Fitting a minibinder to a winged helix-turn-helix regulator

Arginine and lysine pose a double problem for a binder: their tips are positively charged, but their stems are hydrocarbon. The site studied here, on a winged helix-turn-helix transcriptional regulator from Bacteroidota, mixes such residues with nonpolar side chains and exposed backbone. At each position, the binder must settle whether to pair a charge, offer a hydrogen bond or simply pack.

The target sequence is: MNPPLFDLTYCPIVPALEVIGGKWKPLVVYHIYLGAQRFGSLLRCIPTISKTMLTQQLRELERDGLLHREVFAEVPSRVEYTLTQTGLSLLPVLKAIGAWGRQLKEQQAVPELVA

The starting binder, 94 residues long, is: SNASYLISDSGLTYEDLGEDMLKILQNVINKAAAAGASEEDLEFLEKKHAELQAMYEEAKKEEDPKKAKALYDELLDKEEAVVQYAIAVLPASQ

Co-folded model of the target and the binder:
């Protein structure tokens, strides 16, 4: 049995949503892009996130290859997060999602065909 | 100084956190300029950055830990507010 020439069950949006799904991962990536590279700075810049949630988000983003965690050998040790090339490639996507979300909030049309 | 080892609620020393927030603000200002933000917005943000830098230097000079903590707490609250405003006016961030 030959596989089909294309498979409509494979939507490329699905793997993207598996990586960036949820409120926090886009916010964390964006703030690292803006320069918040330390755990404490991210907490300050995203005041609604808990320490436990930020820890989990950073672990998942690192696992998925969007950020790199570097430990500097000093006392006490310093940990910094930077975006990988894959992580940086996400920024235009997040900006497009934001632009679309803004357009949705601006739409107020009610269909006149329903009466 | 003795106040340089005060630990903030975020886990960084106050000195480190205050410095990081100023660097973040400068980075956002630079991005806003590159993205074509108005001269009025850039002048406002640069003025606020200079004010915050001065507050940081004052807090860093303070040798009394209780007074230094109060100065850093005020600085960090203002840094957070200005950074949030700078992000909000960043042309491509909306």
């Amino acid at each position: 049995m030959n596989p089909p020439l294309f498979d409509l069950t494979y939507c490329p949006i699905v793997p993207a949503l598996e990586v960036i799904g949820g409120k926090w991962k886009p916010l964390v990536v964006y703030h690292i892009y803006l320069g918040a590279q330390r755990f404490g700075s991210l907490l300050r810049c995203i005041p609604t996130i808990s320490k436990t949630m930020l820890t989990q988000q950073l672990r998942e983003l690192e696992r998925d290859g969007l950020l790199h965690r570097e430990v500097f050998a000093e006392v006490p040790s310093r940990v910094e997060y930077t975006l990988t090339q894959t992580g940086l490639s996400l920024l235009p996507v997040l900006k497009a999602i934001g632009a679309w979300g803004r357009q949705l909030k601006e739409q107020q049309a009610v269909p006149e065909l329903v009466a | 100084s003795n106040a340089s080892y005060l630990i903030s609620d975020s886990g960084l020393t106050y000195e480190d956190l205050g410095e990081d927030m100023l660097k973040i603000l400068q980075n956002v200002i630079n991005k806003a300029a590159a993205a074509g933000a108005s001269e009025e917005d850039l002048e406002f943000l640069e003025k606020k950055h200079a004010e915050l830098q001065a507050m940081y230097e004052e807090a860093k000079k303070e040798e009394d830990p209780k007074k230094a903590k109060a100065l850093y707490d005020e600085l960090l609250d203002k840094e957070e507010a200005v950074v949030q405003y700078a992000i909000a006016v960043l042309p491509a961030s909306q």

All structures and outcomes here are computed predictions of binding, not measurements. Each round edits the best design so far, called the parent, and is judged against it.

Round 1 tries L17E in the binder's first helix, where the leucine only grazes the target's G40, S41 and R44. Predicted binding is essentially unchanged, so the parent stays. The glutamate forms a salt bridge with R44, while the binder's L76 loses a backbone hydrogen bond to it. The binder's D77 and E80 already pair with that arginine, so another acid may add little.

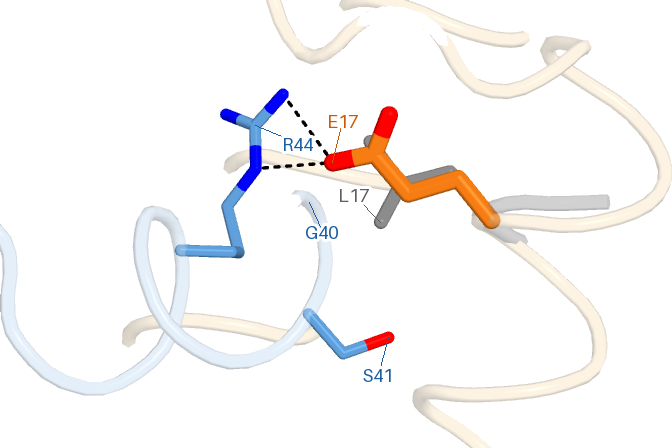
L17E beside the target's G40, S41 and R44, with the old side chain gray, the new one orange and target residues blue. Here and below, any dashes link polar atoms that lie close in one sampled model; the text counts only contacts that most of the models share.

Round 2 makes L12F at a loop leucine that rests against the target's R38 and G40. The result is a large predicted loss, and no reliable complex emerges. Glycine lets a neighbor come right up to the backbone, and a rigid aromatic ring may be too bulky for so close a fit.

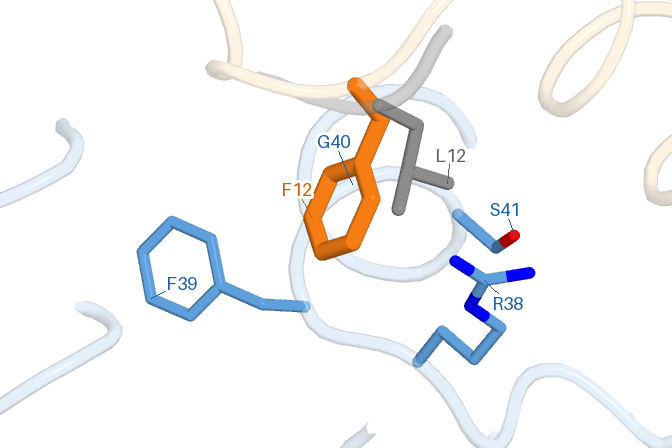
L12F with the target's R38, F39, G40 and S41.

In round 3, D20L replaces a first-helix aspartate that makes a salt bridge with the target's R38 and a hydrogen bond with S41. Again the predicted loss is large, with the binder's placement uncertain. Leucine is similar in size but can make neither bond, which suggests that this spot needs polar chemistry.

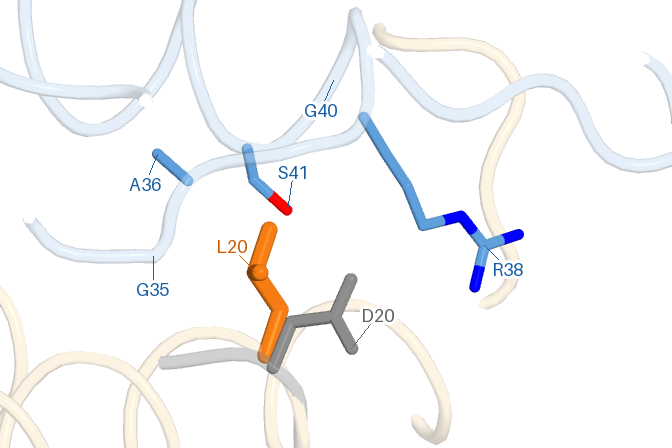
D20L near the target's R38, G40 and S41.

Round 4 combines I24A+L76A+E80R. In the parent, I24 packs against the target's G35 and A36, L76 makes its backbone hydrogen bond to R44, and E80 pairs with R44's charge. A large predicted loss follows, without a dependable binding mode. Reduced packing and an arginine facing an arginine are both plausible causes, but their effects cannot be separated.

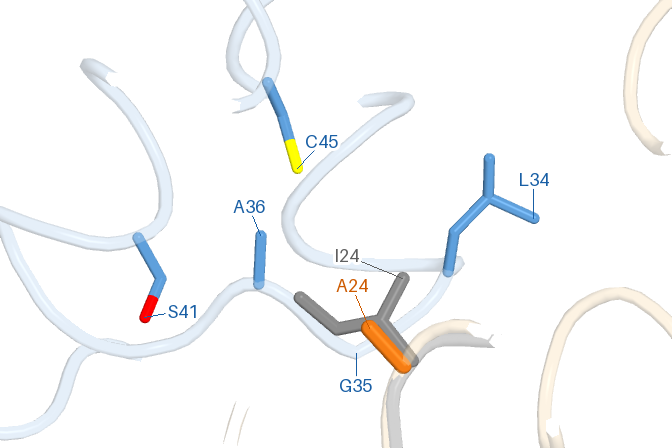
I24A with the target's L34, G35, A36 and C45.

Round 5 tests S10D, at a loop serine lying against the target's G40. This brings a large predicted gain, and the variant becomes the parent. The aspartate forms a salt bridge and a backbone hydrogen bond with the target's R38 and packs against V79. The binder's L17 now meets S41, while D9 gives up a backbone hydrogen bond to K51. A short acid probably suits the positive surroundings of this loop.

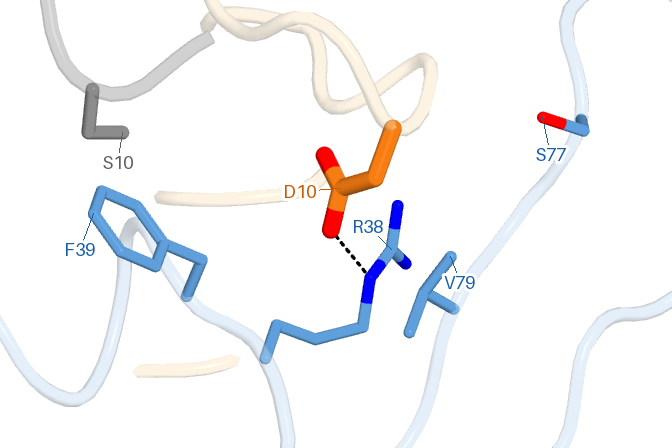
S10D with the target's R38, F39 and V79.

Round 6 makes D73E in the third helix, at a residue with no lasting target contact. The outcome is a predicted loss. The glutamate makes no lasting contact either. The binder's Q94 gains a hydrogen bond to the target's Y33, but D10 loses its backbone bond to R38 and its contact with V79. The effect seems indirect, and the contacts do not reveal how it arises.

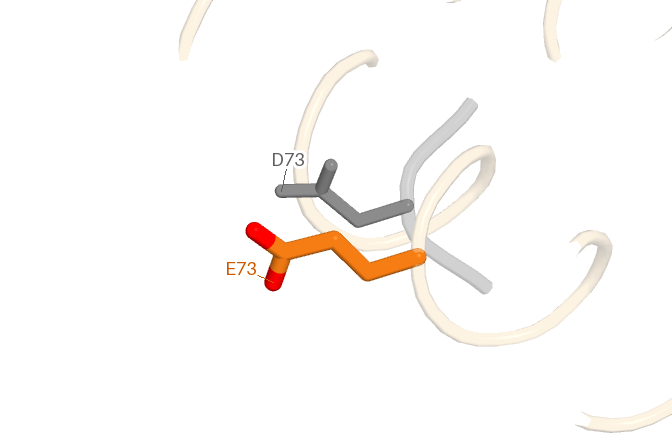
D73E, with no target residue close enough to draw.

Round 7 brings together D10Y+D20K+L76G. The parent's D10 holds the target's R38 and V79, D20 hydrogen-bonds to S41, and L76 just brushes R44. The predicted loss is large, and no trustworthy pose is found. Two acids disappear from a positive surface, a lysine arrives, and glycine may loosen the third helix. Any of these could contribute.

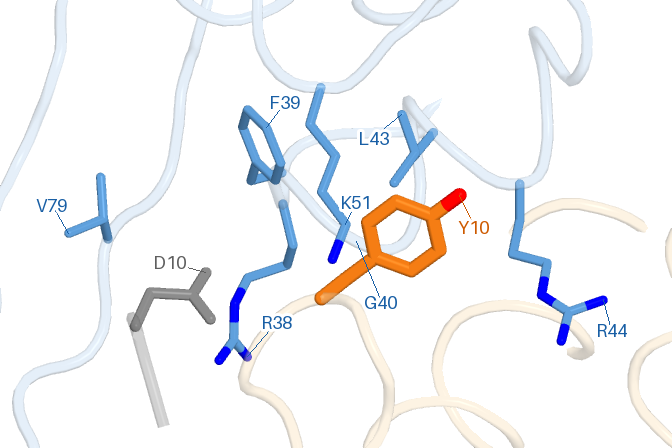
D10Y near the target's R38, G40, K51 and V79.

Round 8 tries D9E, lengthening a loop residue that has no stable target contact in this parent. It yields a predicted loss. E9 makes a backbone hydrogen bond to the target's K51, but neighboring D10 leaves R38 and V79 to rest on G40. The loop appears to trade one attachment for another, unfavorably in this setting.

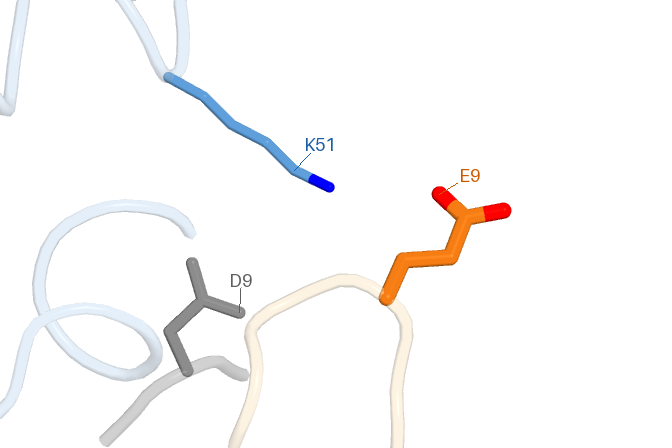
D9E with the target's K51.

In round 9, L6V shortens a loop leucine that packs against the target's P76. This too gives a predicted loss. Valine keeps no steady contact, probably because it cannot reach the proline ring. Even a peripheral nonpolar contact seems able to matter.

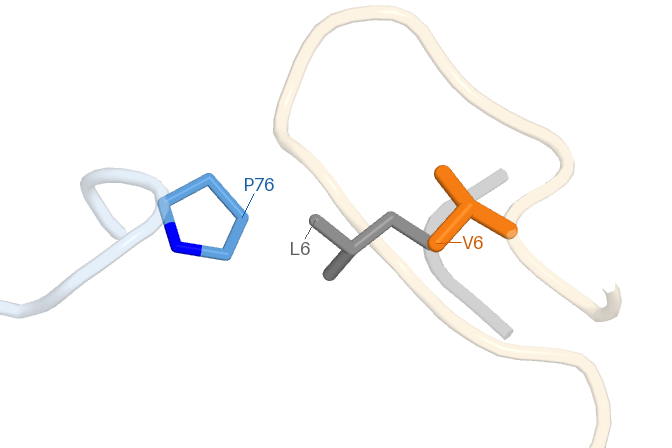
L6V with the target's P76.

Round 10 applies D77E+L90F+S93F. The binder's D77 forms a salt bridge with the target's R44, L90 lightly touches Y30, L34 and R102, and S93 skims K95. Together the edits produce a large predicted loss. E77 only grazes R44, and neither phenylalanine finds a steady partner. The binder's N27 gains contacts with Y33 and L34, while D10 loses V79 and E80 loses P47. The broken salt bridge is a reasonable suspect, though it is not tested alone.

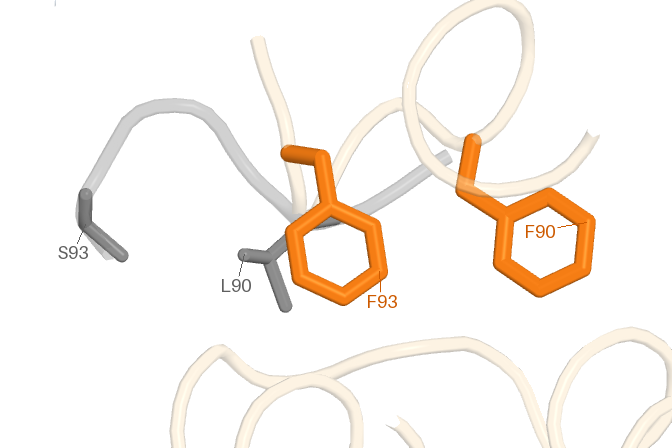
S93F and L90F, with no target residue close enough to draw.

Round 11 tries D9S+I24N+L90R. The parent's D9 has no regular partner, I24 lies against the target's G35, A36 and C45, and L90 sits loosely by Y30, L34 and R102. A large predicted loss results, leaving no credible pose to inspect. As in round 4, a hydrophobic side chain is removed from position 24, which hints at its importance, although both rounds include other edits.

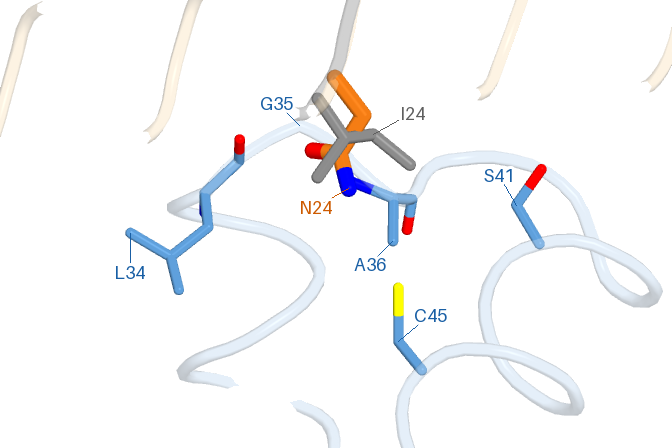
I24N with the target's G35, A36 and C45.

Round 12 combines L12M+D20E+L90H, changing the leucine on the target's R38 and G40, the aspartate bonded to S41, and the leucine near Y30, L34 and R102. The set comes out as a large predicted loss. M12 retains the leucine's contacts, and H90 makes no lasting ones. E20 keeps the S41 bond and reaches the backbone of the target's Q37 and R38, while the binder's D10 loses its bonds to R38. The longer acid may crowd that region, and the new contacts evidently do not rescue the combination.

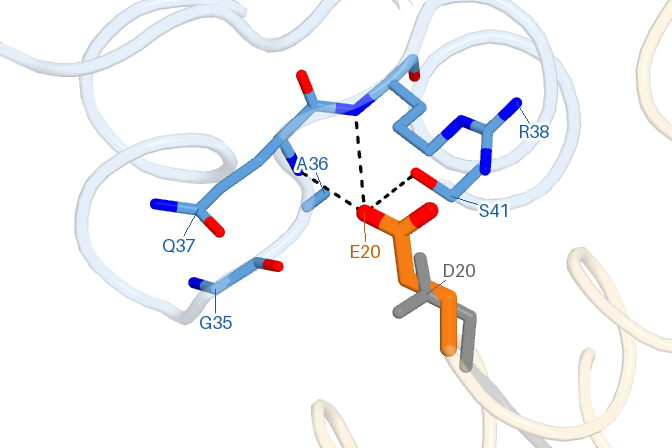
D20E with the target's Q37, R38 and S41.

Round 13 makes V28Y, at a first-helix valine packed against the target's L34. The prediction is a large loss. Tyrosine still touches L34, but the binder's I87 no longer does, and D10 loses its bonds to R38. The big ring probably pushes the surfaces out of alignment.

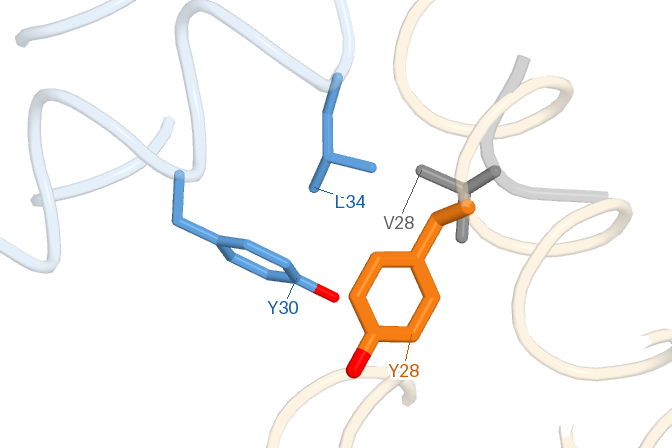
V28Y with the target's Y30 and L34.

Round 14 tests D10E+L17M+Q94L. In the parent, D10 engages the target's R38 and V79, L17 packs against S41 and R44, and Q94 makes a backbone hydrogen bond to Y30. The outcome is a predicted loss. M17 adds contact with G40, and L94 keeps the backbone bond while packing against Y30 and K95. E10, however, leaves R38 and V79 for L43, and the binder's E80 loses P47. Length may matter alongside charge at position 10, though the edits are not separated.

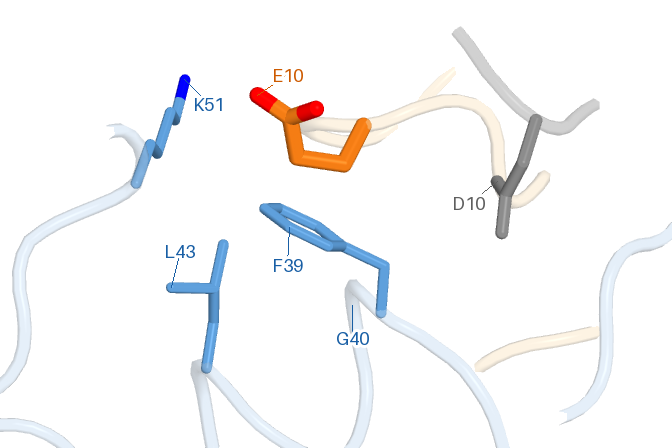
D10E with the target's G40, L43 and K51.

Round 15 joins D9E+L12M+E80L. The parent's D9 lacks a steady partner, L12 rests on the target's R38 and G40, and E80 pairs with R44 while touching P47. This earns a predicted gain, and all three edits pass into the new parent. E9 makes a backbone hydrogen bond to K51, M12 preserves the leucine's packing, and L80 settles against C45. D10 again leaves R38 and V79.

Since D9E alone gives a predicted loss, and L12M appears in an unfavorable combination, E80L is a tempting explanation. It adds nonpolar packing while D77 continues to pair with R44. It is never tested alone, however, and the edits may depend on one another.

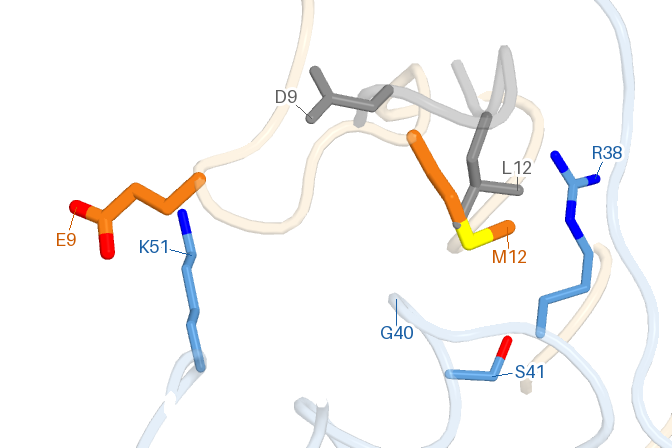
L12M and D9E with the target's R38, G40, S41 and K51.

Round 16 tries D10L, where the aspartate now packs against the target's G40 and L43. The result is a large predicted loss. Leucine touches L43 and R44 instead. Even without its salt bridge, aspartate may be preferred for its small size and its negative charge among basic residues.

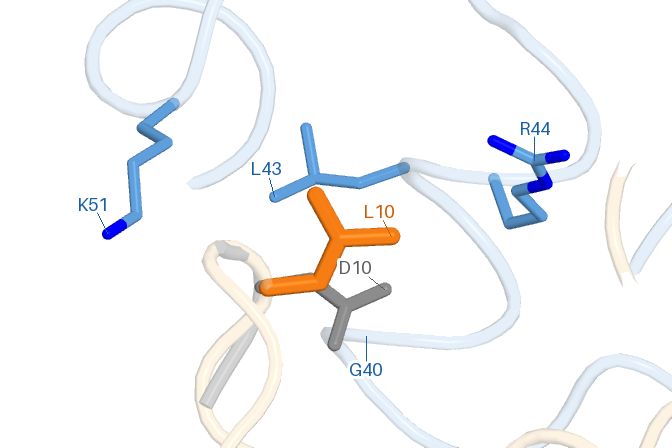
D10L with the target's G40, L43, R44 and K51.

The best design is the one from round 15, carrying D9E+S10D+L12M+E80L. It shows a large predicted gain over the start and a confidently modelled interface.

Its sequence is: SNASYLISEDGMTYEDLGEDMLKILQNVINKAAAAGASEEDLEFLEKKHAELQAMYEEAKKEEDPKKAKALYDELLDKELAVVQYAIAVLPASQ

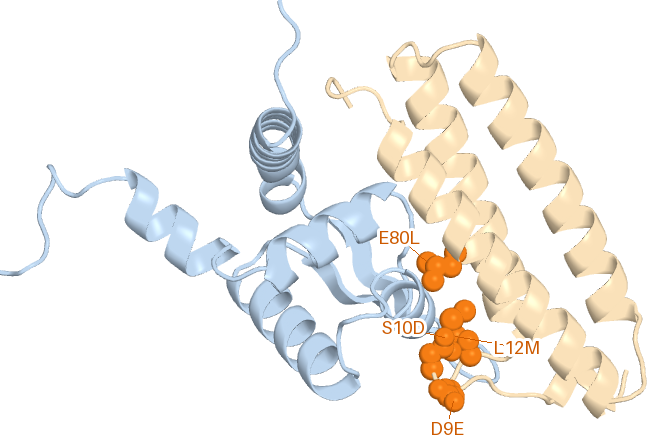
The final complex, with the target pale blue, the binder pale orange and side chains that differ from the start as orange spheres.

For this target, the predictions favor short acids at specific places. The clearest cases are binder position 10, near the target's R38 and G40, and position 20, bonded to S41. Aspartate at 77, paired with R44, has less direct support. Between and around these, the predictions favor aliphatic packing: leucine or methionine at 12 against R38 and G40, isoleucine at 24 over G35 and A36, and compact V28 with I87 against L34. Leucine is preferred to valine at 6, while E9 and L80 are supported only in combination with M12.

The predictions argue against aromatic rings at 12 and 28, leucine at 10 or 20, and assuming that glutamate can stand in for aspartate. An extra acid at 17 offers no predicted benefit, and a new contact is worth judging alongside whatever it displaces.